# A minibinder for Staphylococcus 6-carboxy-5,6,7,8-tetrahydropterin synthase

The target is 6-carboxy-5,6,7,8-tetrahydropterin synthase from Staphylococcus.

Target sequence: MTKFDYVRPPQHFARHHKTLIVIKHYAFTCDNRVYFSDTRYVDLEQHTYQLEVELWSKTDDQGMAVDFKEIDAVYNHYLAPKLEGQLINDTLPEMNTTVENIAHWIWQQFHAHLPEGVSLNTITLFETPDQGTKLTRNIMAQ

Starting binder sequence: EYVTEGELERAFAKRMALRAIVLKLIAAVDATAGDEKLGARVYAKWQAWNKLYVPARQTFNKAKRIYDRQQRQ

Here is the predicted structure of the unmutated complex.
């Protein structure tokens, strides 16, 4: 029993658009060795990245877009364990772990695991508050 | 500050033992992604072991920097 017991569903569920963009933000902190050459590198310890994900989502008969918990499940199962608290040189594919290559890997994980009716529009990955890379559907279609 | 070769070796061994556990758990999280109950248990286990691994890695990294500085003198 709640104080909402007198509230009733609307007679019609209004629906303005069949598709819209939904947005999720994630942050992860990791250790990362980044190479400038075979012998020159920088070690980033406990470095925090900011990730913004924009997705196309269809709305259902009630006007509801994708449940954000489904997006979080993809992040939490396929991305976070390889990123959070890790030395990402150990956990990501063999590559130079630049912000650009990390962003490409992130795109591939979401692309591979998002539920039907949801697709990536844009990923933005900030390596610092003012520096980052952006991947879009058009860029990745090449 | 000073680090013996033995101290460095023990820090490395601890880091690597925890790394092996954590990497296995990362693979297990992937494998259980489709099972809500089992996946949640495996994820919690990964979190618990990762809380041990992160400080062990930091301890080794600090010890290695000190040891390397000692060798250059």
């Amino acid at each position: 029993m709640t104080k909402f017991d007198y509230v009733r569903p609307p007679q019609h569920f209004a629906r303005h658009h069949k598709t819209l963009i939904v947005i999720k933000h994630y942050a992860f902190t990791c250790d990362n060795r980044v190479y400038f050459s075979d012998t020159r590198y920088v070690d980033l310890e406990q470095h925090t990245y900011q990730l913004e994900v924009e997705l196309w989502s269809k709305t259902d008969d009630q006007g509801m877009a994708v449940d954000f918990k489904e997006i979080d499940a993809v992040y939490n199962h396929y991305l976070a364990p390889k990123l959070e608290g890790q030395l990402i040189n150990d956990t990501l594919p063999e590559m130079n772990t630049t912000v650009e290559n990390i962003a490409h890997w992130i795109w591939q994980q979401f692309h591979a695991h998002l539920p039907e009716g949801v697709s990536l529009n844009t990923i933005t990955l900030f390596e610092t508050p003012d520096q980052g890379t952006k991947l879009t559907r058009n860029i990745m279609a090449q | 500050e000073y680090v013996t070769e033995g101290e460095l070796e023990r820090a490395f061994a601890k880091r690597m033992a925890l790394r092996a556990i954590v990497l296995k758990l990362i693979a297990a999280v992937d494998a259980t992604a489709g099972d809500e109950k089992l996946g949640a248990r495996v994820y919690a286990k990964w979190q618990a072991w990762n809380k041990l691994y992160v400080p062990a890695r930091q301890t080794f990294n600090k010890a290695k920097r000190i040891y390397d500085r000692q060798q250059r003198q």

All structures and binding effects described here are computed, and none has been measured.

## The binder's helices and connecting loop

The first candidate, V22A/A33F, falls far below the starting design in predicted binding. Originally, Val22 on binder helix 1 grazes the target's Gln86, and Ala33 in the binder's loop rests against the target's His77 and Tyr78. The candidate has no reliable placement on the target. Phenylalanine may crowd a spot suited to a methyl group, but either substitution could be responsible.

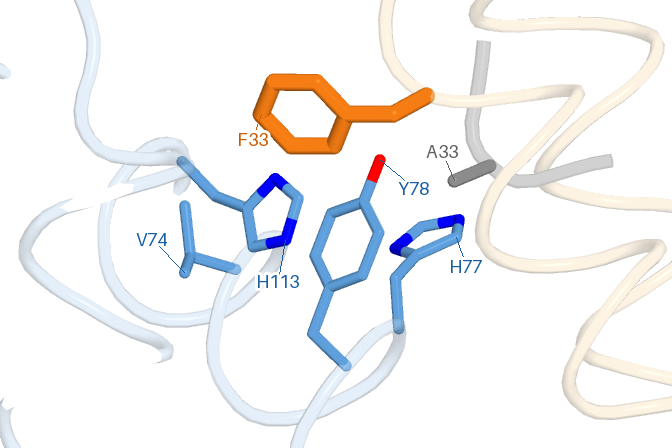
A33F is shown with the old side chain in gray, the new one in orange, and target residues, including His77 and Tyr78, in blue. Here and below, any dashes link polar atoms that lie close in one sampled model; the text counts only contacts that most of the models share.

With R57N, computed affinity drops steeply relative to the incumbent, still the starting design. Arg57 on binder helix 2 forms a salt bridge with the target's Asp31, hydrogen-bonds to its Gly85 backbone and lies against its Gln86. Asparagine is shorter and neutral, so it probably cannot span these partners, and no dependable binding mode emerges.

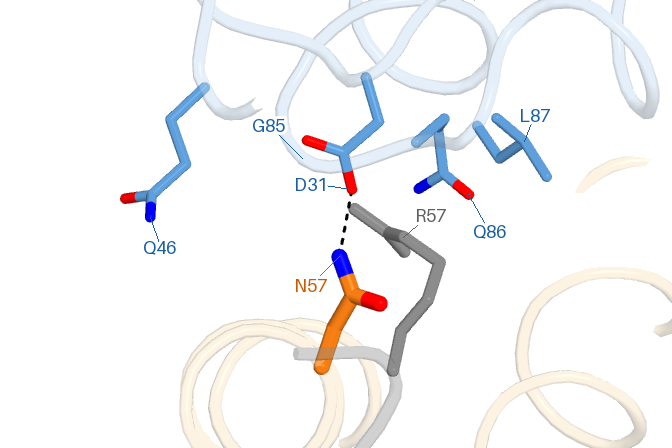
R57N is shown with target Asp31, Gly85 and Gln86.

Should K45E be adopted, the target is expected to be held more tightly. Neither lysine nor glutamate at this helix 2 position keeps a lasting contact with the target, so contacts do not explain the gain. Reducing the binder's net positive charge may help indirectly. This candidate becomes the incumbent.

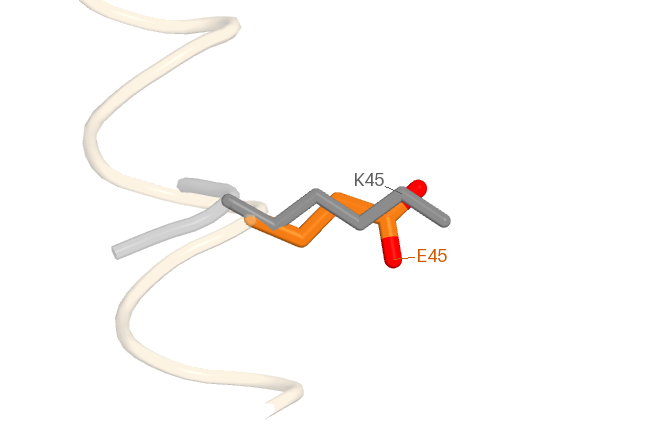
K45E is shown with no target residue close enough to draw.

The R57E/R65E candidate greatly underperforms the incumbent in modelled binding. These helix 2 arginines pair with the target's Asp31 and Glu45, respectively. Glutamates would turn both attractions into repulsions, which may be why the complex becomes uncertain. The share due to R65E cannot be separated out.

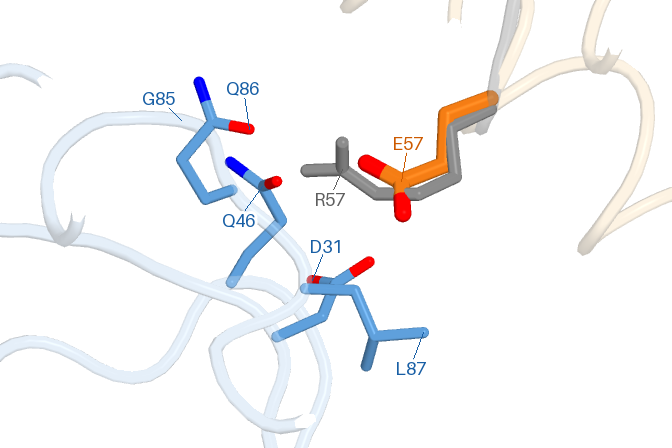
R57E is shown near target Asp31 and Gln86, with the candidate overlaid on the earlier pose.

## The middle of helix 2

In silico, N50W sharply lowers affinity relative to the incumbent. The binder's Asn50 hydrogen-bonds to the target's Gln86 and to the backbone of its Glu84. A compact amide can both donate and accept hydrogen bonds, whereas tryptophan's bulky ring system offers only a donor. It probably fits poorly against this target loop, and the candidate cannot be placed with confidence.

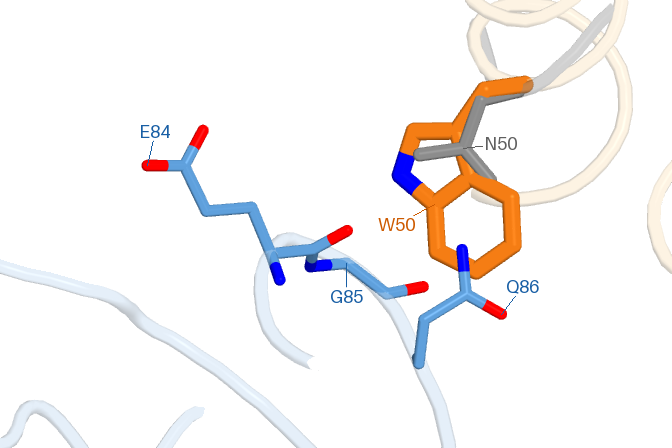
N50W is overlaid on the earlier pose beside target Glu84, Gly85 and Gln86.

With Y43W, the binder is predicted to hold the target much more weakly. In the incumbent, Tyr43 leans on the target's Asn76 and hydrogen-bonds to its backbone. Tryptophan is also aromatic, but it lacks the hydroxyl and has a wider ring system. No convincing complex results, suggesting that this site depends on tyrosine's particular shape or hydrogen bond.

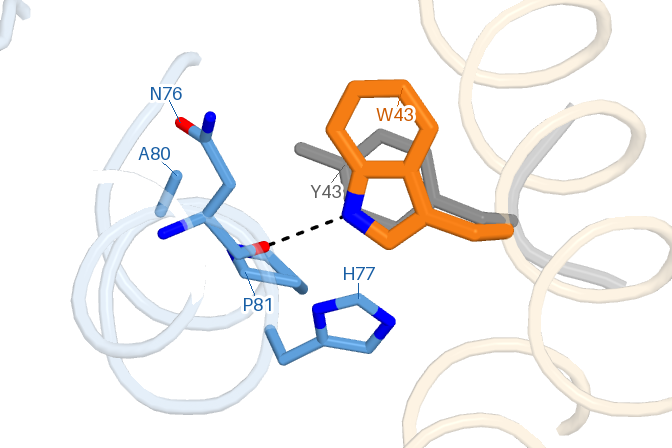
Y43W is shown with target Asn76, His77, Ala80 and Pro81.

Predicted binding for N50Y trails the incumbent by a wide margin. The candidate finds no clear binding position to replace the one in which Asn50 links to the target's Glu84 and Gln86. Tyrosine can donate and accept hydrogen bonds, but its hydroxyl sits far out on a rigid ring. As with tryptophan, size and geometry are the likely obstacles.

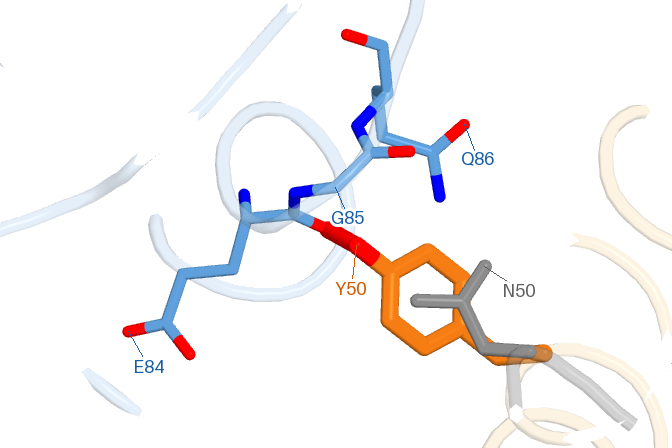
N50Y is shown with target Glu84, Gly85 and Gln86.

For R57E alone, computed affinity declines heavily against the incumbent. An acid now replaces the arginine that paired with the target's Asp31, and it cannot donate a hydrogen bond to the target's Gly85 backbone. The binder's placement becomes unreliable. This substitution is therefore enough for a large predicted loss even with the binder's Arg65 intact.

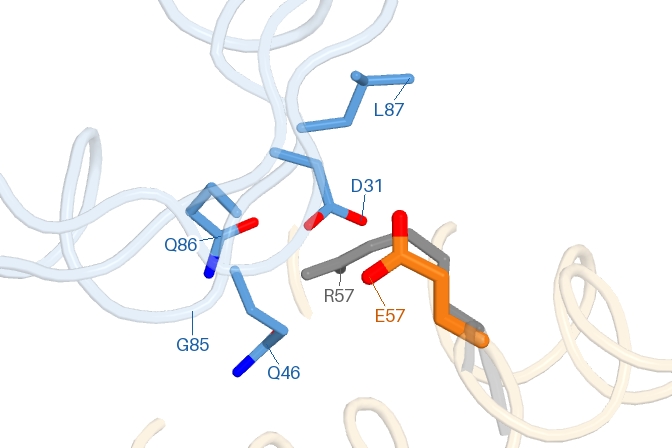
R57E is overlaid on the earlier pose near target Asp31, Gly85 and Gln86.

Should N50R be adopted, the expected hold on the target is far weaker. Arginine has hydrogen-bond donors and a charge that might seem to suit the target's Glu84, yet no trustworthy arrangement appears. The binder's Asn50 engages the backbone of that glutamate, so an opposite charge need not help. Like the aromatic replacements, arginine is probably too large for this close approach.

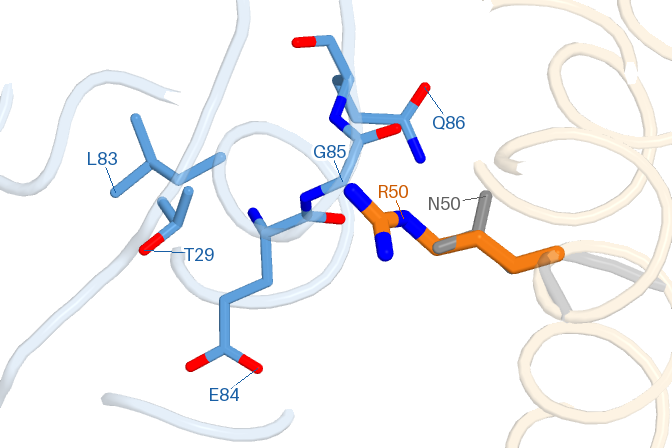
N50R is overlaid on the earlier pose near target Leu83, Glu84, Gly85 and Gln86.

## Along both helices

The V29A/Q58E candidate lags far behind the incumbent in predicted binding. Val29 on binder helix 1 sits against the target's His77, while Gln58 on helix 2 touches and hydrogen-bonds to the target's Gln46. Alanine removes nonpolar surface, and glutamate trades the amide's donor for a negative charge. Either could matter, and the modelled complex is too uncertain to tell which.

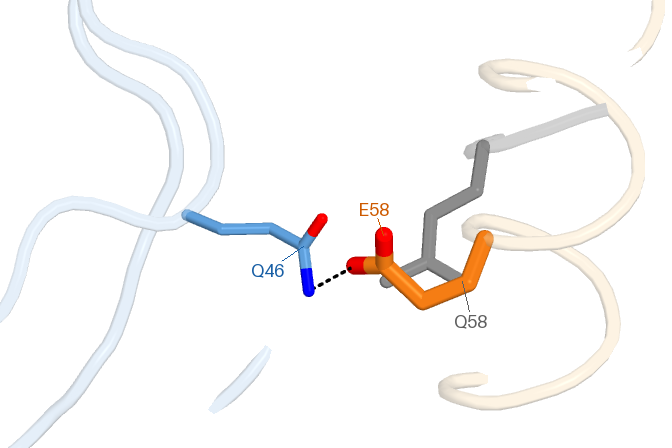
Q58E is shown with target Gln46.

In silico, D30E greatly improves affinity over the incumbent. Asp30 on binder helix 1 forms a salt bridge with the target's Lys82. Glutamate preserves that bridge and also settles against the target's Tyr78, while the binder's Val29 picks up contact with the target's Pro81. The extra methylene plausibly supplies reach and packing surface without sacrificing the charge. D30E is carried forward alongside K45E.

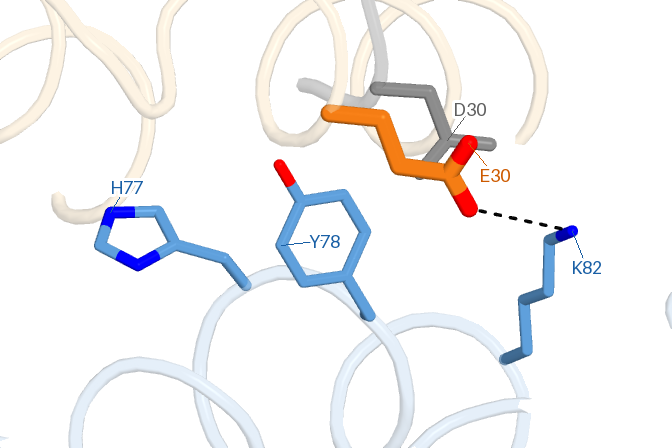
D30E is shown with target His77, Tyr78 and Lys82.

With Q47K, the target is predicted to be held about as tightly as before. Neither glutamine nor lysine at this helix 2 position engages the target consistently. Both are flexible, polar and comfortable in a helix, which may make them interchangeable here. The incumbent keeps Gln47.

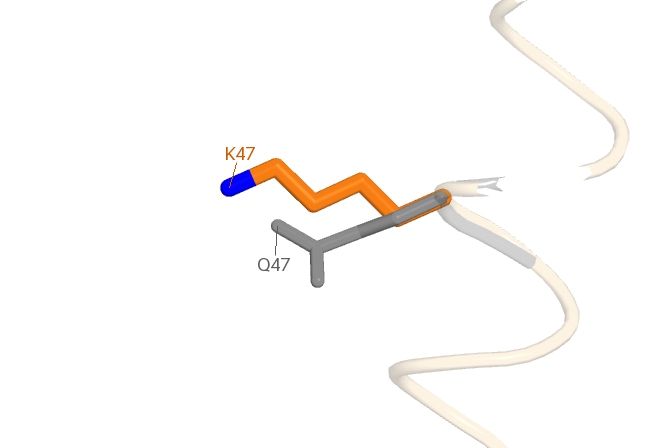
Q47K is shown with no target residue within drawing range.

The G6A/R15Y candidate outperforms the incumbent in computed binding. On binder helix 1, position 6 has no persistent target contact with either residue, and position 15 only brushes the target's Leu87 before and after. Elsewhere, the binder's Arg57 adds close packing against its target partner Asp31.

Alanine generally stabilizes a helix better than glycine, so an indirect effect is plausible. However, contacts at the substituted sites do not explain the gain, and neither substitution can be credited alone. Both join the incumbent.

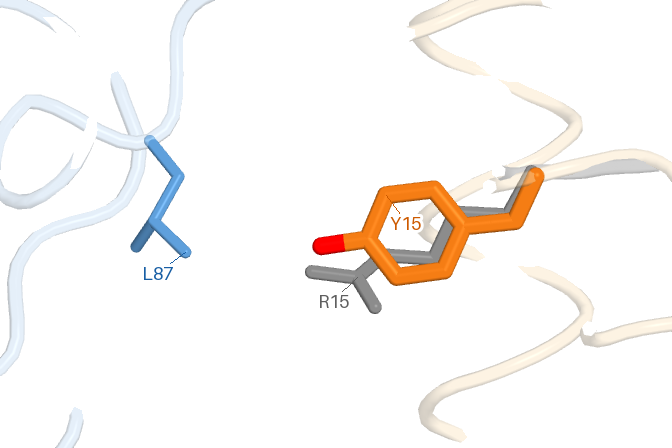
R15Y is shown with target Leu87.

Modelled affinity for R57L falls far below the incumbent's. Leucine only skims the target's Asp31, Gly85, Gln86 and Leu87, giving up arginine's salt bridge, backbone hydrogen bond and close packing. As with asparagine and glutamate, the likely deficit is a long side chain with a positive, hydrogen-bonding tip.

The effects also spread. The binder's Val29 loses contact with target Pro81, and its Trp46 with target Ala80 and Glu84. Its Arg19 gains packing against target Asp90, and its Tyr43 gains contact with target His77 and a hydrogen bond to the target's Asn76 backbone, but these evidently do not compensate.

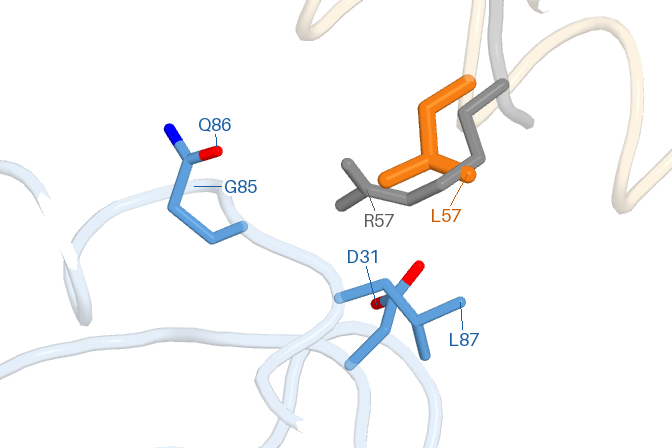
R57L is shown with target Asp31, Gly85, Gln86 and Leu87.

Should A13E be adopted, the expected grip on the target is essentially unchanged. This helix 1 position makes no sustained target contact as alanine or glutamate. The binder's Arg57 loses its packing against target Asp31, which suggests that this packing matters little while the salt bridge remains. A13E is not retained.

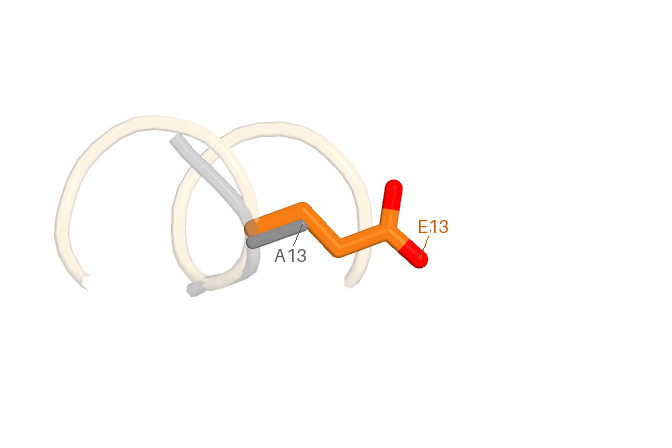
A13E is shown with no target residue near enough to include.

## Helix 1 opposite the target's Lys82 and Gln86

The I26S/E30Y candidate severely underperforms the incumbent in predicted binding. The binder's Ile26 nestles against the target's Pro81, Lys82 and Gln86, and its Glu30 meets the target's Tyr78 and Lys82. Serine removes most of the nonpolar bulk at one site, while tyrosine removes the charge at the other. No well-defined complex remains, and either loss could account for that.

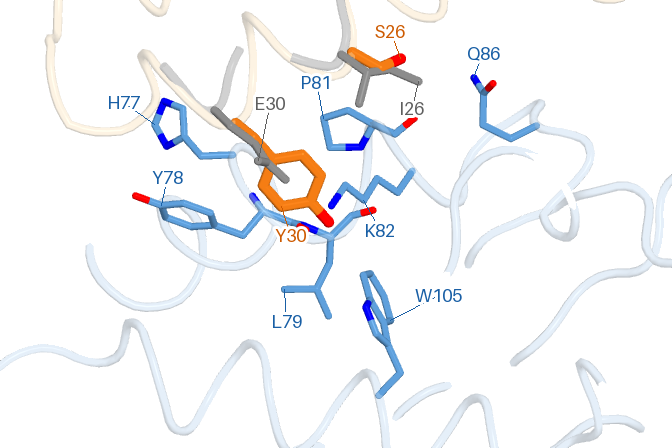
I26S/E30Y is overlaid on the earlier pose near target Tyr78, Pro81, Lys82 and Gln86.

In silico, E30R causes a large decline in affinity from the incumbent. The binder's Glu30 pairs with the target's Lys82, and arginine would bring a positive charge toward that lysine. The new contacts cannot be read reliably, but repulsion is a reasonable inference, since both aspartate and glutamate support the bridge.

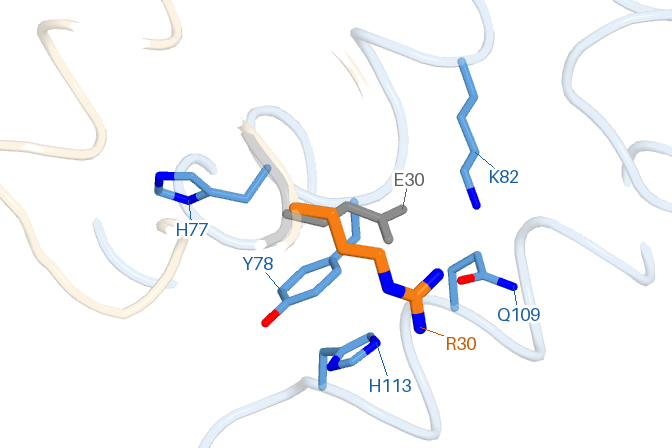
E30R is overlaid on the earlier pose near target His77, Tyr78 and Lys82.

With V22E, the target is expected to be held far more weakly. The binder's Val22 makes only glancing contact with target Gln86, yet glutamate leaves the binder without a credible placement. So light a contact does not explain the loss. One possibility is that a charged group would be partly shielded from water here, with no partner to offset the cost.

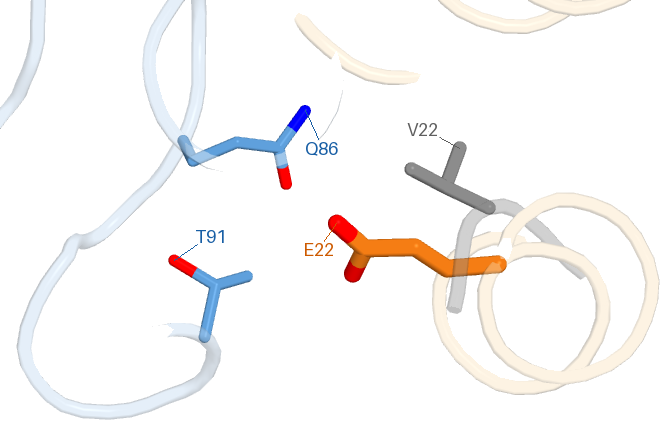
V22E is overlaid on the earlier pose near target Gln86 and Thr91.

## The whole interface

The best design overall carries G6A/R15Y/D30E/K45E. Its predicted binding is far better than the starting design's, and its interface is modelled with confidence.

Final binder sequence: EYVTEAELERAFAKYMALRAIVLKLIAAVEATAGDEKLGARVYAEWQAWNKLYVPARQTFNKAKRIYDRQQRQ

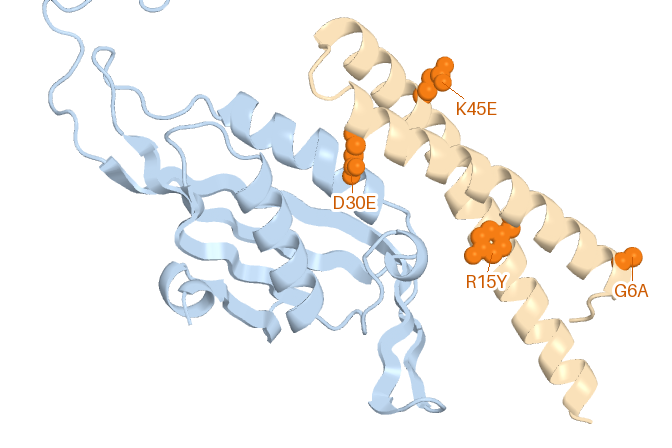
The final complex shows the target in pale blue, the binder in pale orange, and side chains that differ from the start as orange spheres.

On binder helix 2, the predictions favor arginine at 57 to reach the target's Asp31 and Gly85, a compact asparagine at 50 for its Glu84 backbone and Gln86, and tyrosine at 43 against its Asn76. On helix 1, they favor an acid at 30, preferably glutamate, which reaches the target's Tyr78 as well as its Lys82.

Around these, the binder's Ile26, Val29, Ala33, Trp46 and Val54 lay nonpolar surface along the target from His77 to Gln86. Its Arg19 and Arg65 pair with target Asp90 and Glu45, and its Gln58 hydrogen-bonds to target Gln46. None of these binder positions is varied alone, so their individual needs are less certain. K45E and the G6A/R15Y pair are also favored, despite little or no direct contact.

The predictions argue against large side chains at binder position 50, tryptophan at 43, shorter neutral or acidic residues at 57, a positive charge at 30 and glutamate at 22.